Q: The target is a cyclic-phosphate processing receiver domain-containing protein from Paenibacillus: MIDLFLDDLRPCPKGFHIARTVEEAVSICESNNIRRLSLDHDLGGVEGNYTLTGYDFCKWLVEKWVLGDYSALPEAIFLHTSNPVGRDNMRQILHRYNPGEVKVYNSPMPEYNLATGGFVEGF

The starting binder is a nanobody, numbered sequentially along its chain: QVQLVESGGGLVQPRGSLRLSCAASGFLSNFLPVSWYRQAPGKEREMVSTIDFLDGKTNYSDSVKGRFTISRDNAKNTVYLHMNSLKPEDTAVYYCNAGRLGRGPWGQGTQVTVSS

Computed backbone of the complex, before any changes:
């Protein structure tokens, strides 16, 4: 099992796998069992004239769940984006289509400092 | 698993119009986006348009924006590509795909030829 951090700019947390685009995150999820996901919303990916976001990743994830494919069924998802509209959109779709046991947090991991890319003291 | 069949291709004059259909069979969740791709001779397959029924979002490549319209008829389990103001450079085999980021099943394609 691995931990995955989807963010186009921020430093990756210690021990996490990094994805800088939605395409990279999907490829990692297709090749690995995921324990924790930490997701940004605003990313640099492009499909036609359309920028892919963490919301597009969440749509891919819930599509798999709805189709009965639980190969990407993490224990926890942390919405570490600073975009409040994007965070709420991601949260709503993940809650609505949650198969039951995935914990969705409306915040970064408590042990992770987004500004420095390191774990906070006391975790 | 979903099977896809494209239809509606053919020979058309420049500035003409054509409607392509992508009929789906089997279980097709309305969570599956449907995209049109095209491949001209000697070129890479390129995305033309996509429709995501989950949130109603559509996307178009810059080369077709304003000329092509994608739509979905859930009752007929069919996605359409309405092509207007056709140009010779639109000549290609058009494929539909069900799934995100080119993942999922592909149709066999339908030929569109825009003659001068």
């Amino acid at each position: 099992m691995i931990d995955l951090f989807l963010d186009d700019l921020r430093p990756c947390p210690k021990g996490f796998h990094i994805a800088r685009t939605v395409e990279e995150a999907v490829s990692i999820c297709e090749s690995n069992n995921i324990r924790r996901l930490s997701l940004d919303h605003d990313l640099g990916g492009v499909e036609g004239n359309y920028t892919l976001t963490g919301y597009d990743f969440c749509k891919w994830l819930v599509e798999k769940w709805v189709l009965g494919d639980y190969s990407a069924l993490p224990e926890a998802i942390f919405l570490h984006t600073s975009n409040p509209v994007g965070r709420d959109n991601m949260r709503q779709i993940l809650h609505r289509y949650n198969p039951g046991e995935v914990k969705v947090y409306n915040s970064p991991m408590p042990e992770y400092n987004l500004a420095t890319g390191g774990f906070v003291e006391g975790f | 698993q979903v099977q896809l069949v494209e239809s509606g291709g053919g020979l058309v004059q420049p500035r003409g119009s054509l409607r392509l259909s992508c009929a789906a069979s089997g279980f097709l969740s309305n969570f599956l986006p449907v995209s049109w791709y095209r491949q001209a001779p000697g070129k890479e397959r390129e995305m033309v348009s996509t429709i995501d029924f989950l949130d109603g979002k559509t996307n178009y490549s810059d080369s077709v924006k304003g000329r092509f319209t994608i739509s979905r008829d859930n009752a007929k389990n069919t996605v359409y590509l309405h092509m207007n103001s056709l140009k010779p450079e639109d000549t290609a085999v058009y494929y539909c795909n069900a799934g995100r980021l080119g993942r999922g099943p592909w149709g066999q394609g339908t030929q569109v030829t825009v003659s001068s």

A: All structures here are computed models, so every binding outcome is a prediction rather than a measurement.

Q: The first round is D55W. The binder's Asp55, in CDR2, forms a salt bridge with the target's Lys59. Is binding enhanced by this variant?

A: No, it is predicted to be greatly diminished. The variant finds no reliable placement on the target, probably because tryptophan adds bulk while removing the charge that pairs with lysine. The starting design remains the running best.

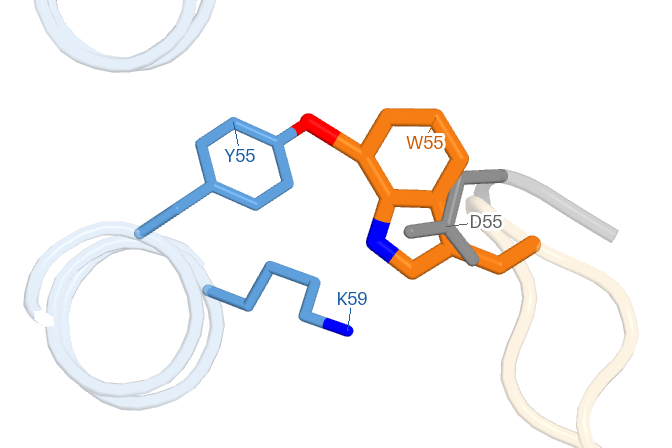
D55W is shown near target Tyr55 and Lys59, with the old side chain gray, the new one orange and target residues blue. Only one of the repeated predictions is pictured each time, with dashes for its possible hydrogen bonds; the discussion ignores those that don't recur across predictions.

Q: Next door, binder Leu54 rests against target Lys59 and Tyr97. How would L54Y affect complex formation?

A: It is predicted to leave it about the same, so leucine stays. Tyr54 keeps target Tyr97 and trades Lys59 for Ile93, while binder Phe31 picks up target Val62. The gains and the loss may simply cancel.

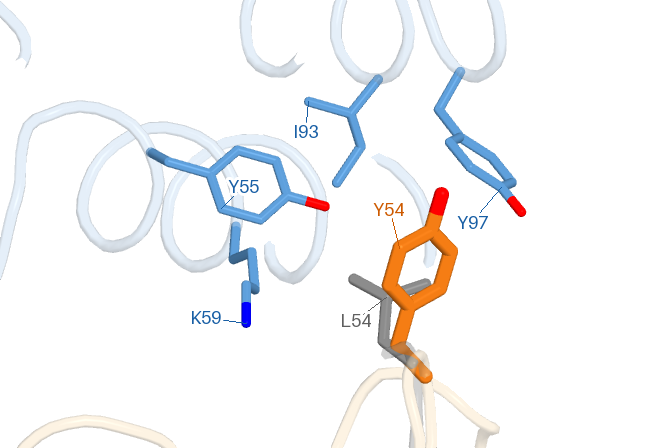
L54Y is shown with target Tyr55, Lys59, Ile93 and Tyr97.

Q: In CDR3, Arg103 lies against target Val26 and Glu30, with a hydrogen bond to Ser27 and a salt bridge to Glu30. Would R103P make a stronger or weaker binder?

A: Much weaker, by prediction, and no dependable complex emerges. Proline can supply neither of those polar interactions with the target helix, and its ring may also distort the loop.

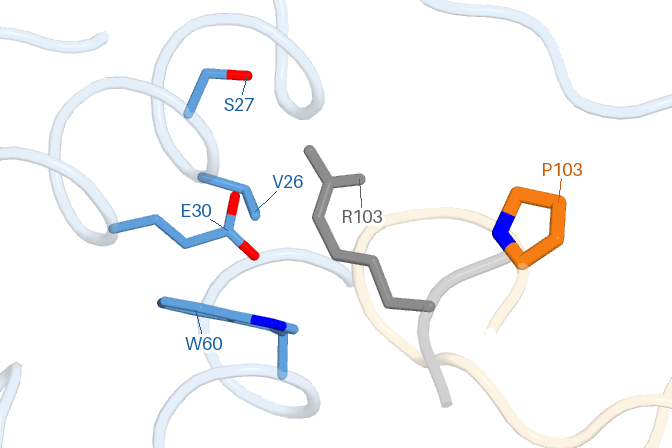
R103P is laid onto the earlier design's pose, beside target Val26, Ser27, Glu30 and Trp60.

Q: With R103Y replacing that same arginine, is binding tightened or loosened?

A: Greatly loosened, by the look of the prediction, again without a trustworthy pose. Tyrosine is large and can hydrogen-bond, yet it fares as poorly as proline, suggesting that the positive charge near target Glu30 matters. Arg103 stays.

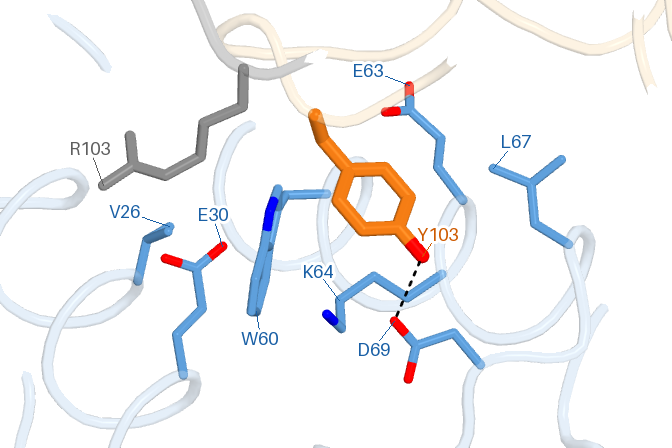
R103Y is shown with target residues including Val26, Glu30, Trp60 and Glu63.

Q: L54I returns to the CDR2 leucine touching target Lys59 and Tyr97. Is binding increased, decreased or unchanged?

A: Increased, in the model, and L54I enters the running best. Ile54 contacts target Lys59 and Glu63. Binder Leu28 reaches target Leu67, and binder Pro33 replaces Leu32 against Glu63, although binder Asp52 now sits near that like charge. Isoleucine branches closer to the backbone, which may seat the loops better along the helix.

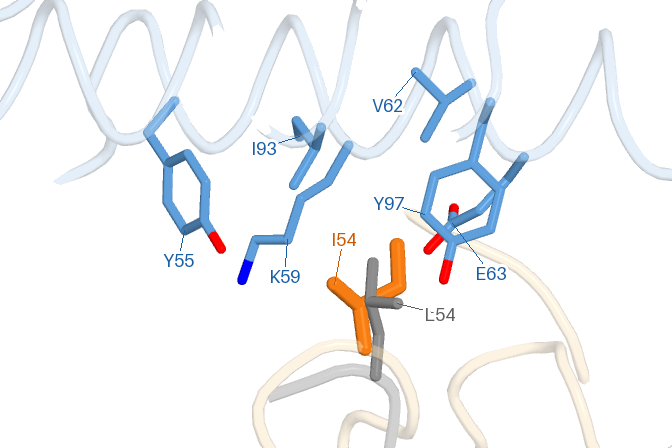
L54I is shown with target residues including Lys59, Val62, Glu63 and Tyr97.

Q: Asp52 in CDR2 touches target Lys59 and forms a salt bridge with it, close to Glu63. What does D52E do to binding?

A: It is predicted to weaken binding sharply, leaving no convincing pose. Since the charge is conserved, the extra length is the likely problem: it could misalign the salt bridge or bring the acid nearer Glu63.

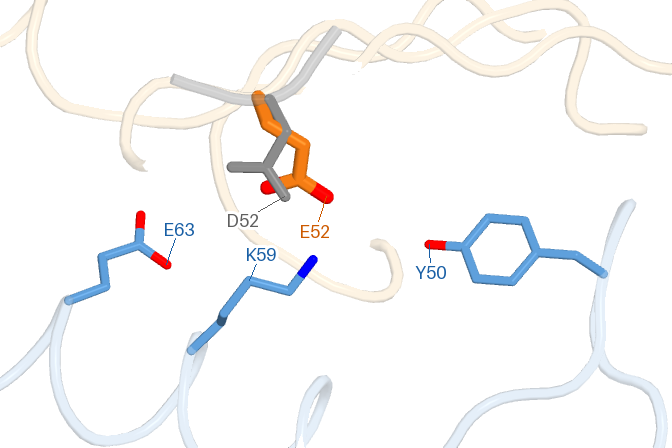
D52E is shown with target Tyr50, Lys59 and Glu63.

Q: Arg100 in CDR3 pairs with target Glu63 and leans on Trp60 and Lys59, despite sharing the lysine's charge. Does R100F enhance binding?

A: No, predicted binding is diminished. Phe100 contacts target Val22, Val26, Asp56 and Trp60 and has a backbone hydrogen bond with Glu63. Binder Leu101 shifts from target Val26 to Glu23, and binder Ile54 leaves Glu63. The new packing apparently cannot repay the lost salt bridge, so arginine stays.

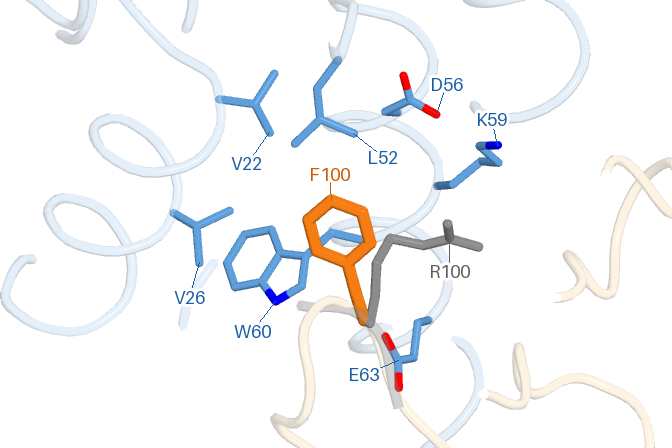
R100F is shown with target residues including Val22, Val26, Asp56, Trp60 and Glu63.

Q: Pro33 in CDR1 sits against target Glu63. What is the outlook for complex formation with P33R?

A: It is predicted to be favored, and P33R joins L54I in the running best. Arg33 makes a backbone hydrogen bond with Glu63. Binder Leu32 moves from target Leu67 to Glu63 and Tyr97, and binder Asp52 no longer crowds Glu63. Proline lacks a backbone NH, so restoring that donor plausibly helps, as may a positive charge near an acidic surface.

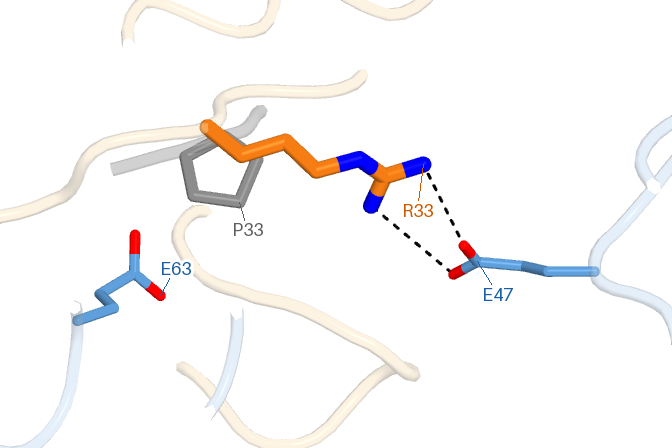
P33R is shown with target Glu47 and Glu63.

Q: Phe31 in CDR1 now rests on target Leu67. Would you call F31Y a stronger or weaker binder?

A: Stronger, as modelled, making the running best L54I+P33R+F31Y. Tyr31 keeps the Leu67 contact, and the binder's framework Asp62 gains a hydrogen bond to target Asn49. The added hydroxyl has no evident partner, so the local contacts do not explain the gain.

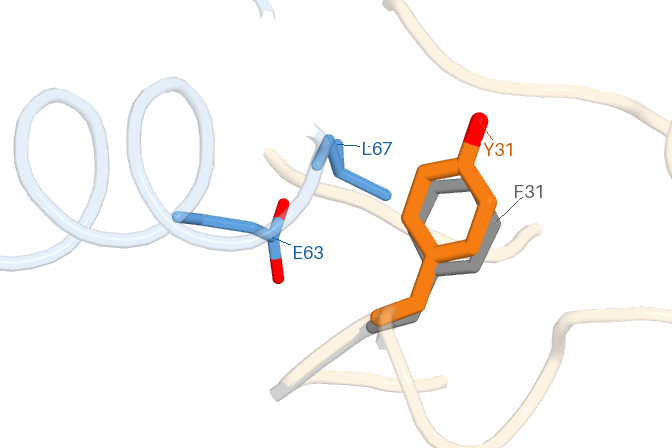
F31Y is shown with target Glu63 and Leu67.

Q: Its CDR1 neighbor Asn30 only grazes target Glu63, Val66 and Leu67. Does N30Y tighten or loosen binding?

A: It loosens it, going by the model. Tyr30 merely brushes Leu67. Binder Ile54 and Leu101 gain contacts, but binder Tyr31, Leu32 and Asp52 lose their packing against target Leu67, Tyr97 and Lys59, respectively. The large ring seems to unsettle its neighbors while adding little itself.

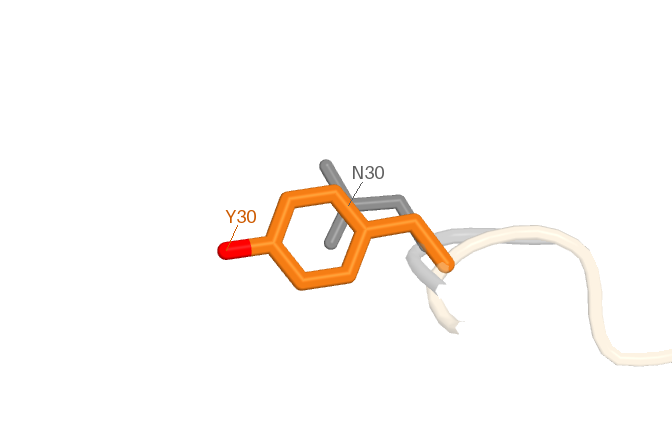
N30Y is shown with the old binder laid onto the new pose and no target residue near enough to draw.

Q: Gly99 in CDR3 makes only glancing contact with target Glu63. How would you classify binding after G99Q?

A: As greatly decreased in the prediction, with no credible docking. The loop may need glycine's flexibility, or there may be no room for a side chain.

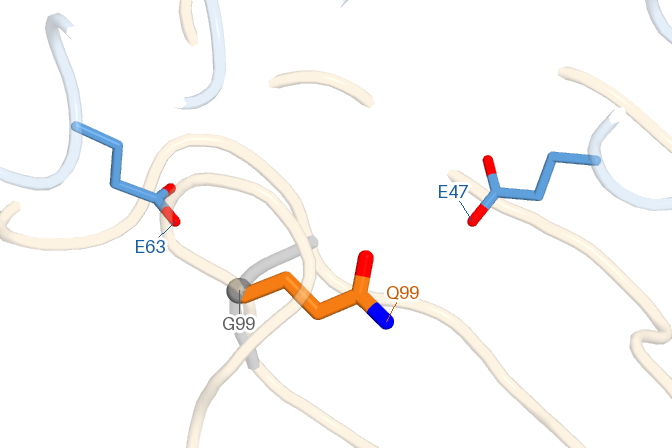
G99Q is laid onto the earlier design's pose, near target Glu47 and Glu63.

Q: In the running best, binder Arg33 has a salt bridge to target Glu47 besides its backbone bond with Glu63. What does R33V do?

A: It weakens predicted binding severely. Val33 has neither interaction and just skims Glu63. Binder Leu32 and Ile54 lose target Tyr97, and binder Asp55 loses a hydrogen bond to target Tyr55, though binder Arg100 gains hydrogen bonds. Valine also has a backbone NH, so arginine's advantage over proline probably involves its long, charged side chain.

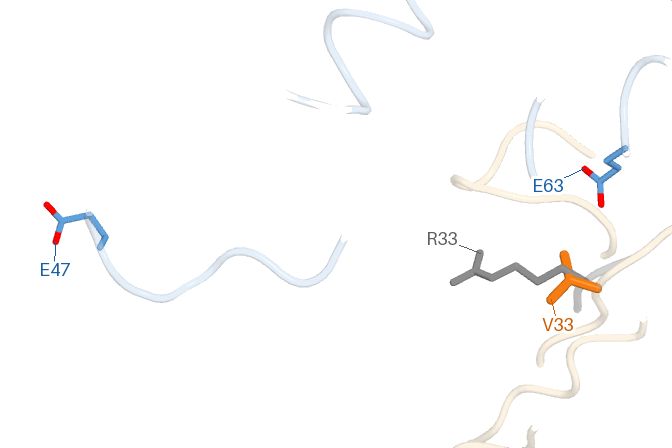
R33V is shown with target Glu47 and Glu63.

Q: Y31W enlarges the binder ring lying on target Leu67. Is binding enhanced?

A: No, it is computed to be diminished. Trp31 holds no lasting contact, binder Leu32 and Arg33 lose their backbone bonds with target Glu63, and Leu32 leaves target Tyr97. New packing by binder Met47, Ile54 and Leu101 does not compensate. The double ring may be too big to let CDR1 settle.

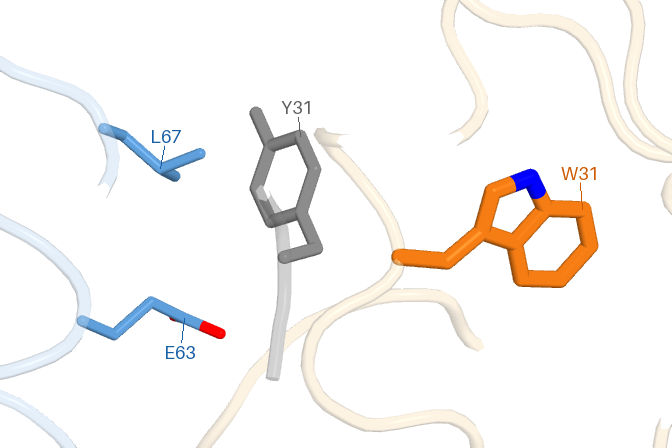
Y31W is shown with target Glu63 and Leu67.

Q: Y31I puts a smaller hydrophobic residue at that same Leu67 contact. What happens to complex formation?

A: It is predicted to be disfavored. Ile31 also fails to engage steadily, and the same CDR1 links to target Glu63 and Tyr97 disappear. Hydrophobicity alone seems insufficient, and the flat, single ring of tyrosine or phenylalanine probably fits better.

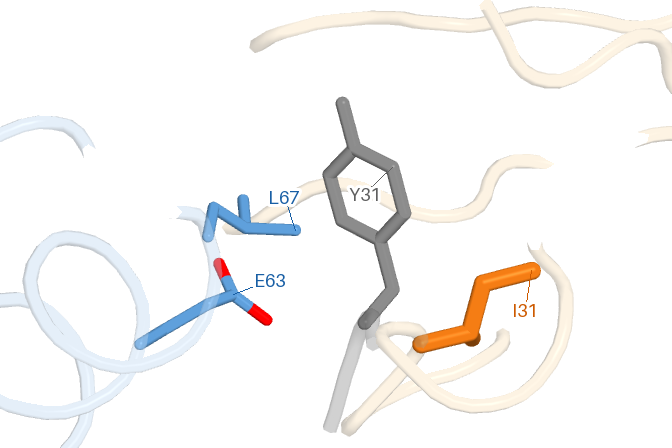
Y31I is shown with target Glu63 and Leu67.

Q: Back at binder Gly99, which scarcely meets target Glu63, would G99Y give a stronger or weaker binder?

A: A far weaker one is predicted, with no well-defined binding mode. Flexible glutamine and aromatic tyrosine have the same effect, which supports a need for glycine's small size or backbone freedom.

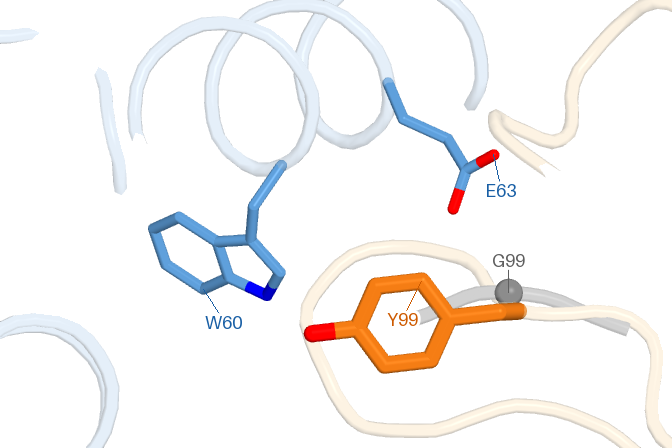
G99Y is laid onto the earlier design's pose, near target Trp60 and Glu63.

Q: The binder's Asn59, in CDR2, lies against Tyr50 in a target loop. With N59Q, is binding tightened or loosened?

A: Seemingly neither, in the model, so asparagine stays. Gln59 has no persistent contact, and binder Asp62 loses its hydrogen bond to target Asn49. Those interactions probably contribute little.

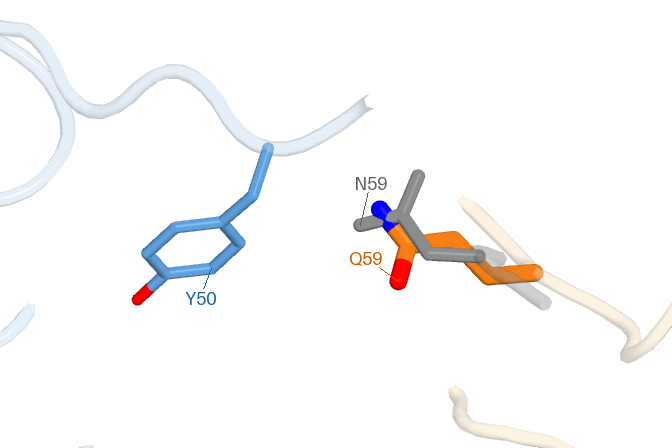
N59Q is shown with target Tyr50.

Q: N30H revisits the CDR1 asparagine that brushes target Glu63, Val66 and Leu67. Is binding increased, decreased or unchanged?

A: Essentially unchanged, by prediction, and the change is not kept. His30 settles against Leu67 with no clear benefit. Being smaller than tyrosine, it may fit without disturbing its neighbors.

Q: And with Asn30 in place, what about the neighboring Tyr31?

A: That is a separate round.

Q: Y31D puts an acid where binder Tyr31 meets target Leu67. What does it do to binding?

A: It is expected to weaken binding greatly. Asp31 finds no stable partner, and CDR1 again loses its backbone bonds with target Glu63 and its contact with Tyr97, despite new contacts from binder Ile54 and Asp55. A negative charge near Leu67 and Glu63 likely compounds the loss of the ring.

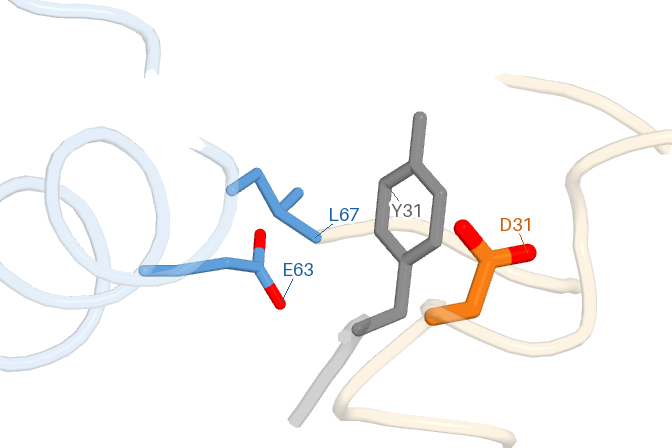
Y31D is shown with target Glu63 and Leu67.

Q: Does N30H, made on the running best with Tyr31 retained, shift any contacts elsewhere?

A: None in the model, which fits its comparable predicted binding. Asn30 stays.

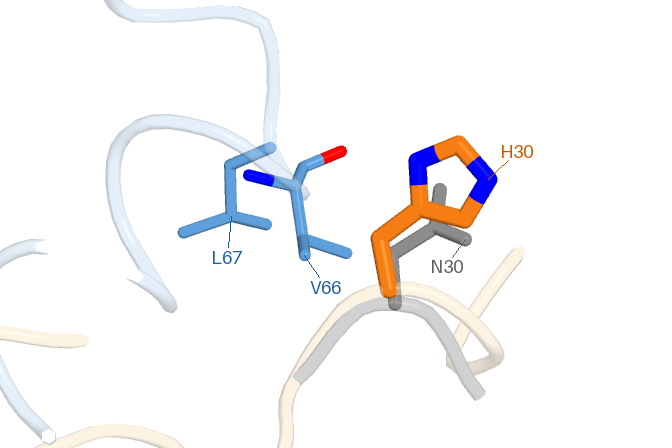
N30H is shown with target Val66 and Leu67.

Q: D52K reverses the charge of the CDR2 aspartate paired with target Lys59. Is binding enhanced?

A: No, it is predicted to be drastically diminished, with no reliable pose. Repulsion between the lysines is a likely cause. Together with D52E, this suggests that both charge and length matter here.

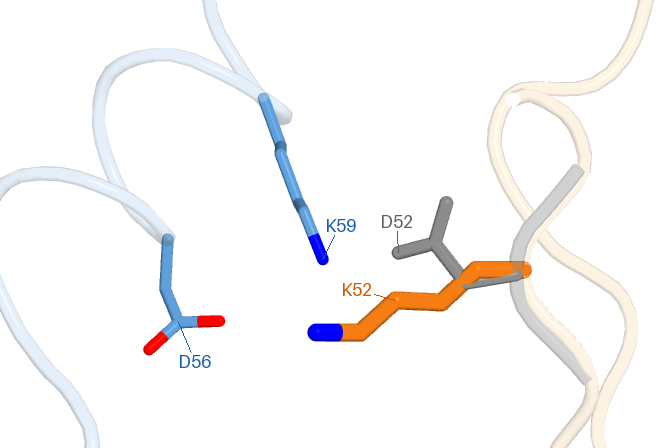
D52K is laid onto the earlier design's pose, near target Asp56 and Lys59.

Q: Which design comes out best overall?

A: F31Y+P33R+L54I, which has a confidently modelled interface and is predicted to bind far better than the start: QVQLVESGGGLVQPRGSLRLSCAASGFLSNYLRVSWYRQAPGKEREMVSTIDFIDGKTNYSDSVKGRFTISRDNAKNTVYLHMNSLKPEDTAVYYCNAGRLGRGPWGQGTQVTVSS

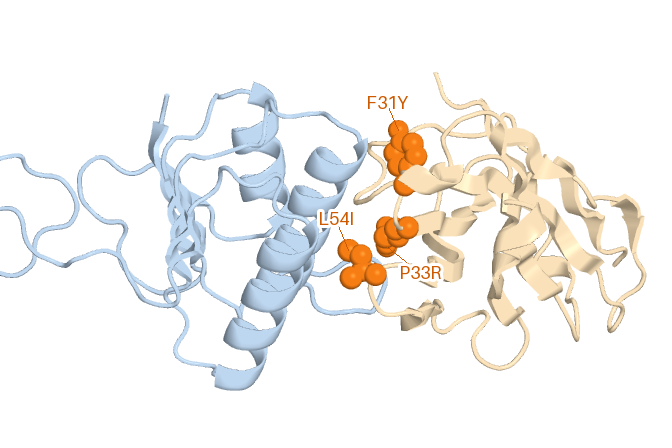
The final complex is shown with the target pale blue, the binder pale orange and the side chains that differ from the start as orange spheres.

Q: What does this target want from a binder?

A: The predictions favor matched charges around the target's Lys59 and Glu63. Binder Asp52 and Asp55 pair with Lys59, while binder Arg100 pairs with Glu63, which also takes backbone hydrogen bonds from binder Leu32 and Arg33. Long, positive side chains serve other acids too: binder Arg33 reaches target Glu47, and binder Arg103 reaches target Glu23 and Glu30.

For packing, they favor a single aromatic ring at binder position 31, preferably tyrosine, against target Leu67, and a branched Ile54 against target Lys59 and Tyr97. Binder positions 30 and 59 tolerate modest changes without clear gain. The predictions disfavor removing the salt bridges, lengthening the acid at 52, replacing Gly99, putting tyrosine at 30, or making position 31 oversized, aliphatic or acidic.